Changes to a minibinder against an Alteromonadales acetyltransferase

The target was a GNAT family N-acetyltransferase from Alteromonadales.

Target sequence: MQTYKEAAIEESDLLTSLVRRAKAHWGYPQEWMEEWKEELTISPSYIASNIVVVLESDKKIVGFFGLELKDGFAYLGHLWIEPSHIGTGLGKLLFAKVCKEALNRGYSTMELVADPNAEGFYRRYGATKIDEVHGSILGTPRVLPRLRLNLKSTNKSLNNDAEKRAF

Starting binder sequence: MEKELEKFGEEFVKFLKEKGIKDPKEIHELAVKYVKENFGGVRKIELYLFYLAAKYLDGDEEVYKELLELQKKR

In silico complex, binder last:
């Protein structure tokens, strides 16, 4: 049984653990994972300040999103699926949920910075690159795309692609 | 806003420690009052302060549970 709920403040550590498992699933070096420790943390203050919604299956958290409301656009700060549930369509369901949340709050656009392993997913549903984020990780250059979605168009694409499994 | 909230939470915990306040009813009343005065009474920010207060008392789950129960009756 799949249900959505707002994240509780005390679920900070559970969500942080999920983020770290999901990021590690892509096979990044352990030293990179350690360097990203703060970036991969879902703090109590983040949950208190933003819209954090968990997806539960059989009373276990299997995914969540963090939606940050900006002036003029919504920002998708986090979208994570438990590794054991990747490829089961839950990523698409959770993404559709966050797009609807942003629409219901009056936003027409949503922006995000994508992990390269997830860029194809967002582009499939109409995301376009509007900028690049240049950084490095332990001396290795890393360029991440900043993407923008038209939420009405993306919602339509998600509905038309309901039968496919993704992310 | 997240940084503003973090500073507010740190100041709240510092106040509890300085005054030696550990009674859940008293903590609840102070949290509700200060959130009303500084954030317009946003309940999620009250819950954040309850969480921080419980950690101030060395992660006492019974204090946190009592703060949550007091919030439900409100």

All structures and binding outcomes here were computed, and none came from an experiment.

The first mutant was E6L+Y51L. Binder E6, in helix 1, had hydrogen-bonded to target S45 and rested against it, while binder Y51, in helix 3, had covered target I9, E10 and P44. Predicted binding was reduced, and the starting design remained the parent sequence. L6 still touched S45, now joined by binder L5, but made no hydrogen bond, and L51 reached only P44. The missing polar bond or the loss of the broad aromatic ring could each have been responsible.

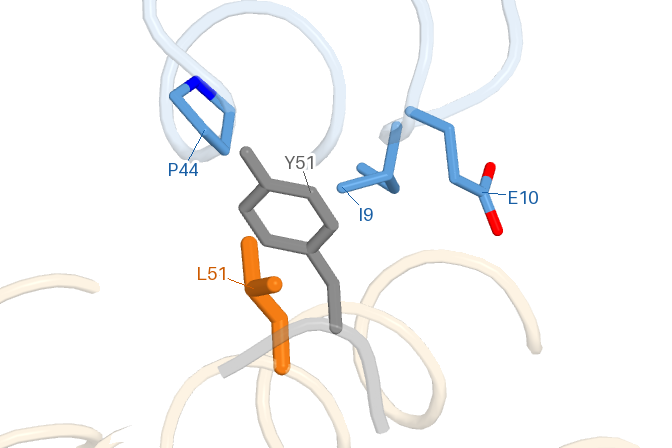
Y51L, with the old side chain in gray, the new one in orange, and target I9, E10 and P44 in blue. Each close-up shows one of several predicted models, with close polar atoms joined by dashes; the text follows the consensus of the predictions, so the two can differ.

L5V+K44D changed two binder residues that had leaned on target A48. L5 did so from helix 1, and K44, from helix 3, also donated hydrogen bonds to the backbone of target I47 and N50. The pair was computed to be strongly unfavorable and was dropped. The mutant could not be placed reliably on the target. Aspartate cannot donate the bonds that lysine made, and valine is shorter than leucine and less suited to a helix, so either change may have contributed.

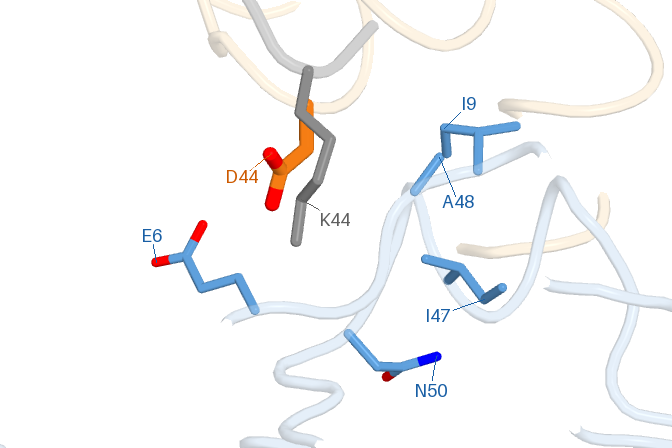
K44D beside target E6, I9, I47, A48 and N50.

E2Q replaced an acid in helix 1 with its amide. The glutamate had hydrogen-bonded to target S43, S45 and the backbone of Y46, and had lain against S45 and Y46. Predicted affinity increased, and this mutant became the parent sequence. Q2 kept the serine bonds and the packing but lost the backbone bond, so the contacts alone did not explain the gain. A neutral amide may have been cheaper to withdraw from water than a carboxylate, while still pairing with the serine hydroxyls.

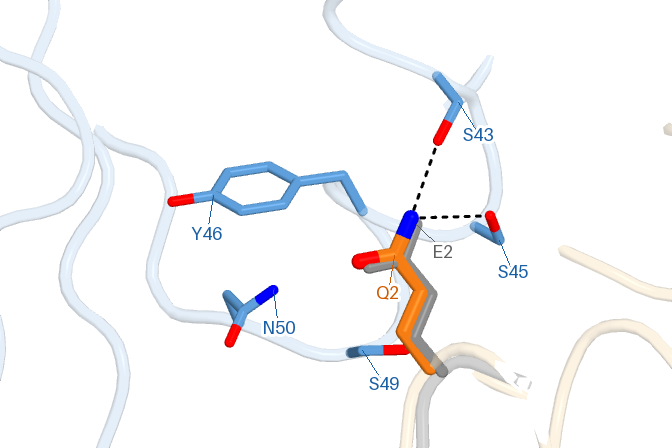
E2Q with target S43, S45, Y46, S49 and N50.

R43P put a proline into binder helix 3, where the arginine had made no lasting contact with the target. The result was a predicted loss, and R43 was retained. The proline made no lasting contact either. Because proline restricts the backbone and lacks an amide hydrogen, it may have disturbed the placement of neighboring binder K44.

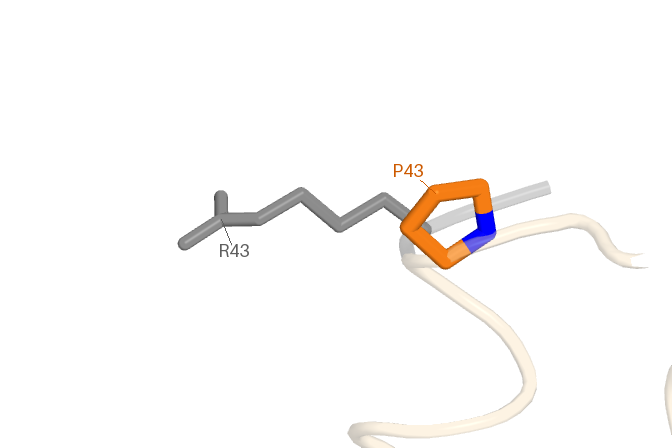
R43P on the binder, with no target residue near enough to be drawn.

L47Q made a helix 3 position polar where the leucine had only grazed target I9. The change was predicted to be advantageous and joined E2Q in the parent sequence. Q47 also only grazed I9, but nearby binder K44 changed partners. It gave up the backbone of target I47 and N50, formed a salt bridge with target E6, hydrogen-bonded to the backbone of target A7 and settled against I9. The benefit was probably indirect, with glutamine letting the lysine turn toward a complementary charge.

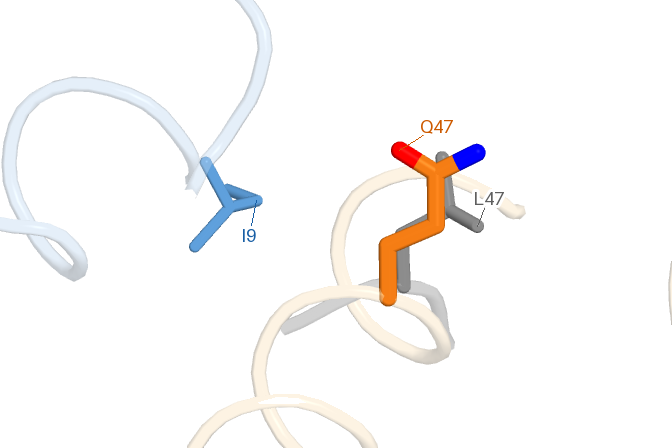
L47Q next to target I9.

Q2L+K44V placed hydrophobic side chains at two polar positions. In the parent sequence, Q2 hydrogen-bonded to target S43 and S45 and touched S45, Y46 and S49, while K44 bonded to target E6 and A7 and lay across I9 and A48. Predicted affinity decreased sharply, and neither change was kept. L2 touched only S45, as binder L5 now did too, and V44 retained I9 and A48. The polar bonds at both positions were gone, which suggested that nonpolar contact could not replace them, though the share of each change was unknown.

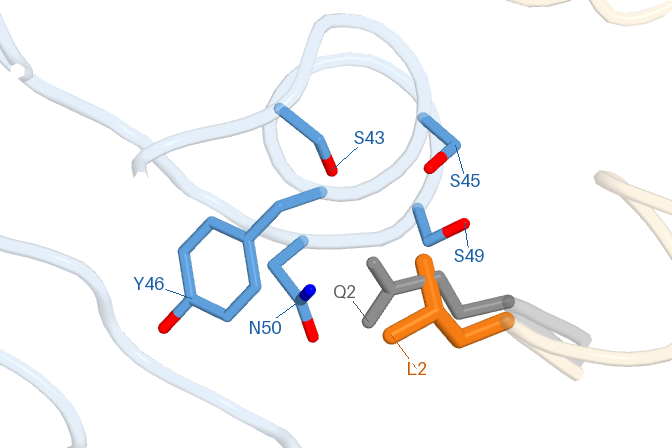
Q2L among target S43, S45, Y46, S49 and N50.

Q2R introduced a positive charge where glutamine had bonded to target S43 and S45 and rested on S45, Y46 and S49. This was computed to be unfavorable, so Q2 stayed. Arginine preserved the serine bonds but no longer touched S49, and the salt bridge from binder K44 to target E6 disappeared. The longer, charged side chain may have shifted how the binder sat on the target.

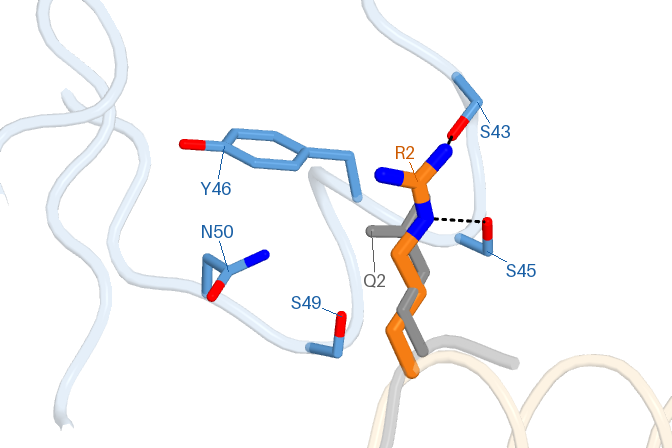
Q2R shown with target S43, S45, Y46, S49 and N50.

K44G removed the side chain that had paired with target E6, bonded to the A7 backbone and covered I9 and A48. A large predicted loss followed, and the mutant was set aside. Glycine was left with a faint contact to I9. Lysine seemed to serve through both its charged tip and its hydrocarbon stem, and glycine may also have loosened helix 3.

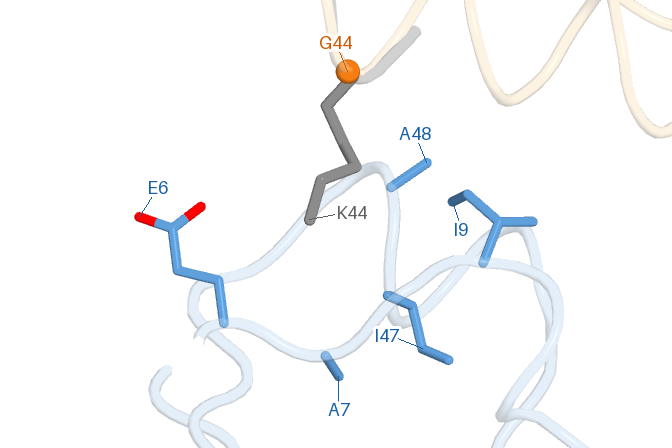
K44G opposite target E6, A7, I9, I47 and A48.

E6N shortened and neutralized the binder glutamate that had lain against target S45 and hydrogen-bonded to it. The change was predicted to be severely damaging and was not carried forward. No dependable arrangement of the complex emerged, so new contacts could not be assigned. Lost reach, lost charge and the weak helix preference of asparagine were all possible causes.

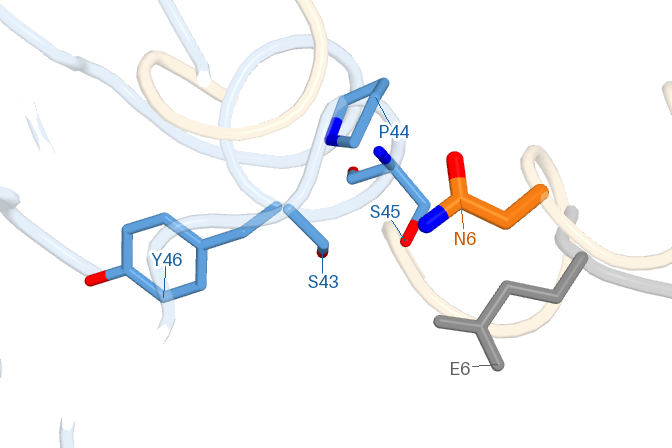
E6N overlaid on the pose of the parent sequence, with target S43, P44, S45 and Y46.

K44Q substituted a neutral amide for the lysine that had engaged target E6, A7, I9 and A48. Predicted binding was reduced, and the parent sequence kept its lysine. Q44 hydrogen-bonded to the backbone of target I47 and still touched A48, but the salt bridge and the contacts with A7 and I9 were absent. This partial replacement was a plausible reason why glutamine cost less than glycine had.

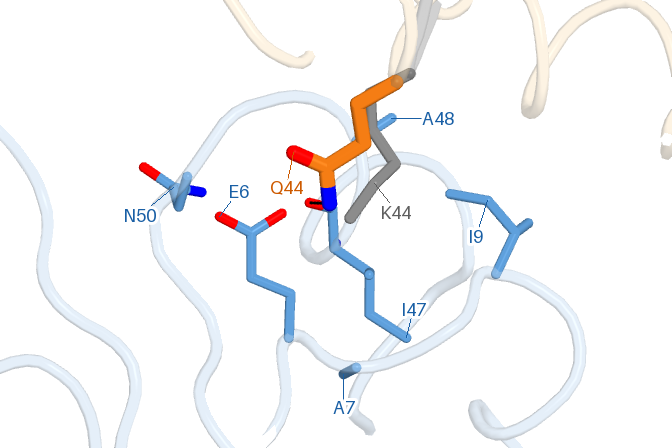
K44Q near target E6, A7, I9, I47, A48 and N50.

E6D+Y64A trimmed side chains in binder helices 1 and 4. Binder E6 had touched and hydrogen-bonded to target S45, and Y64 had done the same with target E10. Together the changes were computed to be highly unfavorable, and both were discarded. D6 kept its hydrogen bond but no longer nestled against S45, which binder L5 now touched. A64 had no stable contact, and binder K44 lost its salt bridge to target E6. Losing the tyrosine's hold on E10 could have mattered, as could the shorter acid, and this mutant did not separate them.

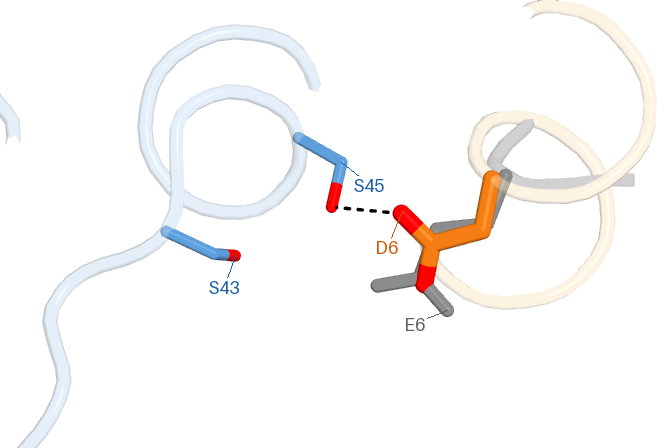
E6D alongside target S43 and S45.

Q2E restored the original glutamate, now in the presence of Q47. The glutamine had bonded to target S43 and S45 and touched S45, Y46 and S49. Predicted affinity decreased, leaving the parent sequence as it was. E2 kept the serine bonds and regained the bond to the Y46 backbone, but lacked the S49 contact. With glutamate and arginine both behind glutamine, the site appeared to prefer an uncharged polar group.

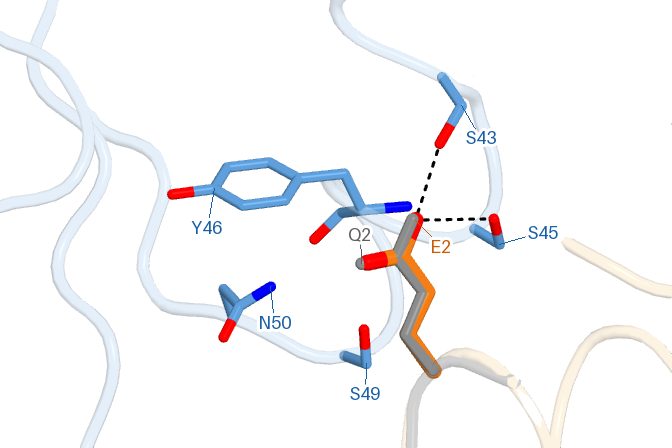
Q2E facing target S43, S45, Y46, S49 and N50.

F8K+L57A replaced hydrophobic residues in binder helices 1 and 3, neither of which had been in regular contact with the target. Predicted binding was improved, and both changes entered the parent sequence. K8 and A57 made no regular contact either, so the interface offered no direct explanation. The pair may have adjusted how the binder's helices fitted together, but neither change could be credited individually.

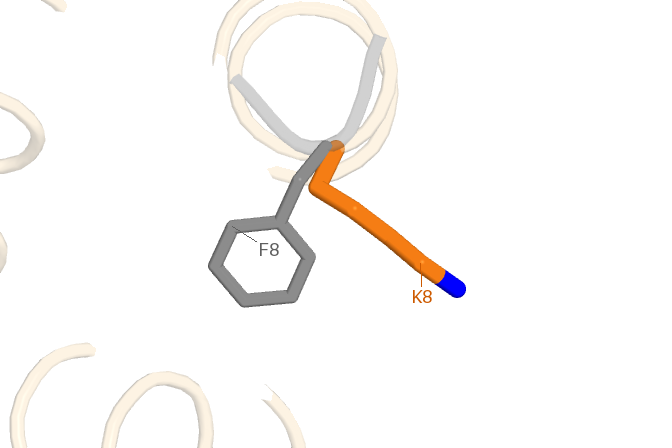
F8K on the binder, with no target residue within drawing distance.

Y48W enlarged a helix 3 aromatic residue that, in the parent sequence, lay over target I9, P44, S45 and A48. The change gave a predicted loss and was not adopted. Tryptophan touched the same residues, leaving the cause unclear. Its bulkier ring system may have fitted this patch less closely than tyrosine did.

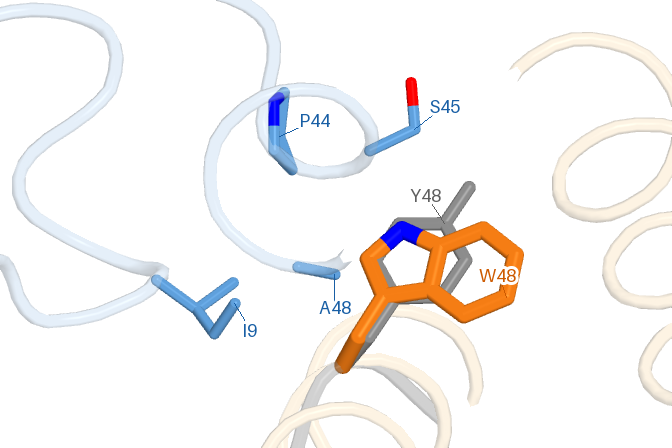
Y48W over target I9, P44, S45 and A48.

L5P placed proline in helix 1, at the leucine that had rested on target A48. Predicted binding was greatly reduced, and L5 was retained. P5 only brushed target S49, and binder Q2 lost its hydrogen bonds to target S43 and S45 along with its packing against S45. Proline probably distorted the start of the helix, spreading the effect beyond its own position.

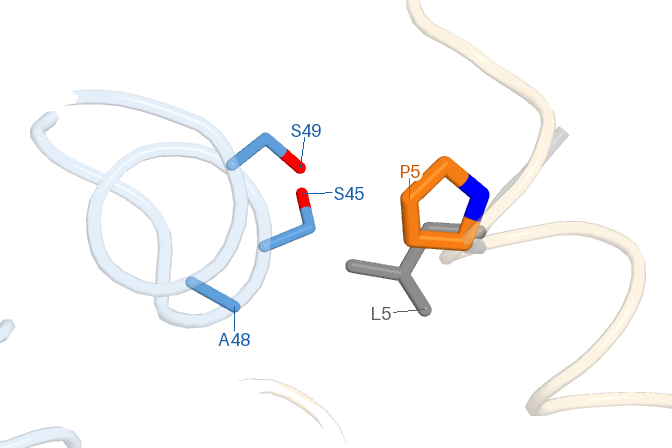
L5P with target S45, A48 and S49.

L5Q exchanged the same leucine, with its contact to target A48, for a polar residue of similar size. It was predicted to be very damaging, and the parent sequence stood. Q5 left A48 to touch target S49 and hydrogen-bond with it. Since glutamine is comfortable in helices, the result pointed to a need for nonpolar contact with the methyl group of A48, which a new hydrogen bond did not make up for.

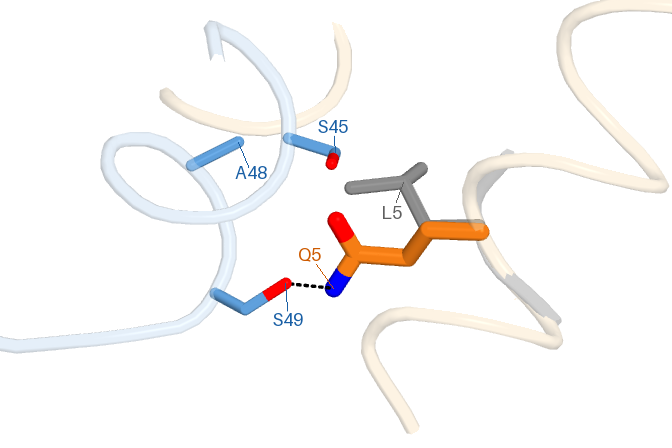
L5Q beside target S45, A48 and S49.

Y48A removed the binder ring that had spanned target I9, P44, S45 and A48. Predicted affinity decreased steeply, so the tyrosine stayed. The alanine made only glancing contact with target I9, P44 and A48, and binder Q2 lost its hydrogen bond to target S45. The ring likely both filled this largely nonpolar patch and steadied the neighboring polar contacts.

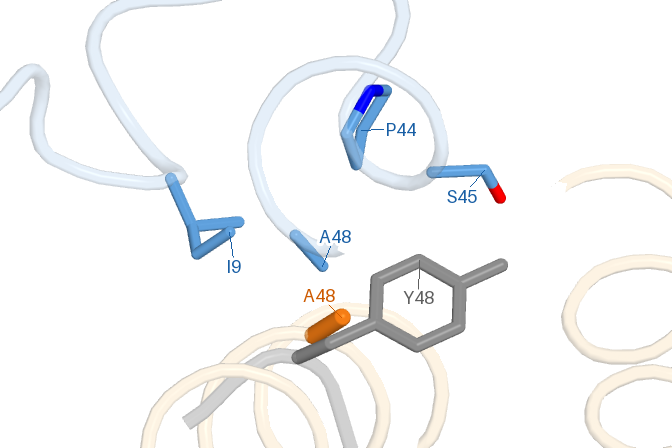
Y48A opposite target I9, P44, S45 and A48.

Q2I+E6M made two helix 1 positions hydrophobic. Binder Q2 had bonded to target S43 and S45 while touching S45, Y46 and S49, and binder E6 had bonded to and touched S45. The combination was computed to be strongly unfavorable and was rejected. Its position on the target was too uncertain for contacts to be read. Neither new side chain could reproduce the hydrogen bonds to the serines, a likely cause that could not be pinned on one change.

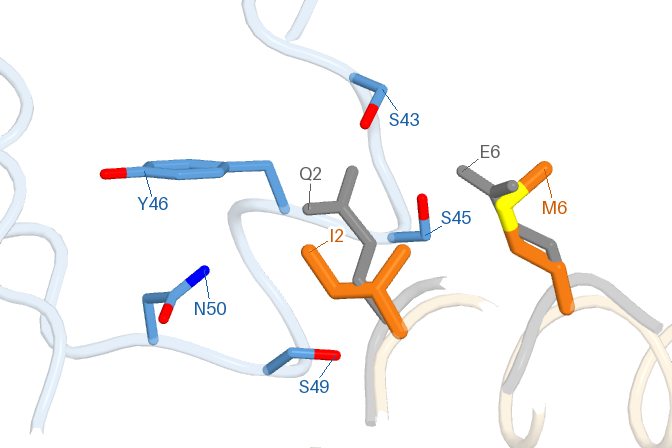
Q2I+E6M with target S43, S45, Y46, S49 and N50.

The best design overall was E2Q+F8K+L47Q+L57A. It represented a large predicted gain over the start, and its interface was modelled with confidence.

Final binder sequence: MQKELEKKGEEFVKFLKEKGIKDPKEIHELAVKYVKENFGGVRKIEQYLFYLAAKYADGDEEVYKELLELQKKR

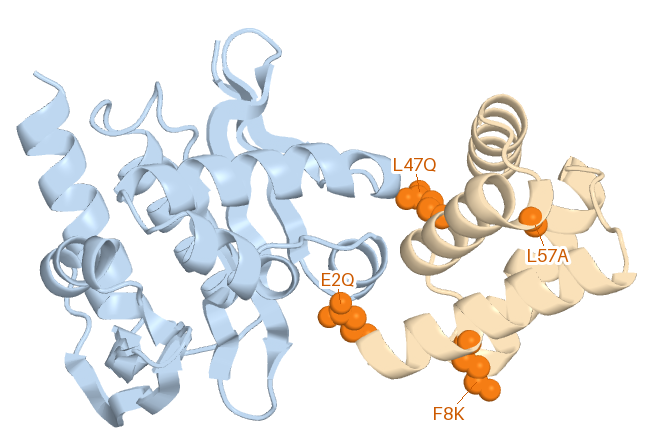
The whole final complex, with the target in pale blue, the binder in pale orange, and the side chains changed by E2Q+F8K+L47Q+L57A as orange spheres.

Taken together, the predictions favored a binder that met the target's S43 to S49 stretch and its E6 to E10 stretch at once. At target S43 and S45 they favored hydrogen-bonding partners, with neutral glutamine at binder position 2 and glutamate at position 6. For the nonpolar surface of target I9, P44 and A48 they favored leucine at binder position 5 and tyrosine at 48. Position 44 did best as a lysine, long and positive enough to pair with target E6, an arrangement that appeared once binder position 47 was glutamine. Binder Y51 and Y64 completed the interface around target E10, although each was changed only alongside another residue. Away from the interface, binder K8 and A57 were likewise supported only as a pair.

The predictions argued against either charge at binder position 2, asparagine at 6, glutamine at 5, a shortened or neutral side chain at 44, and a much smaller or larger one at 48. They also disfavored proline at 5 or 43, and every combination that put a hydrophobic side chain in place of a polar one at 2, 6 or 44.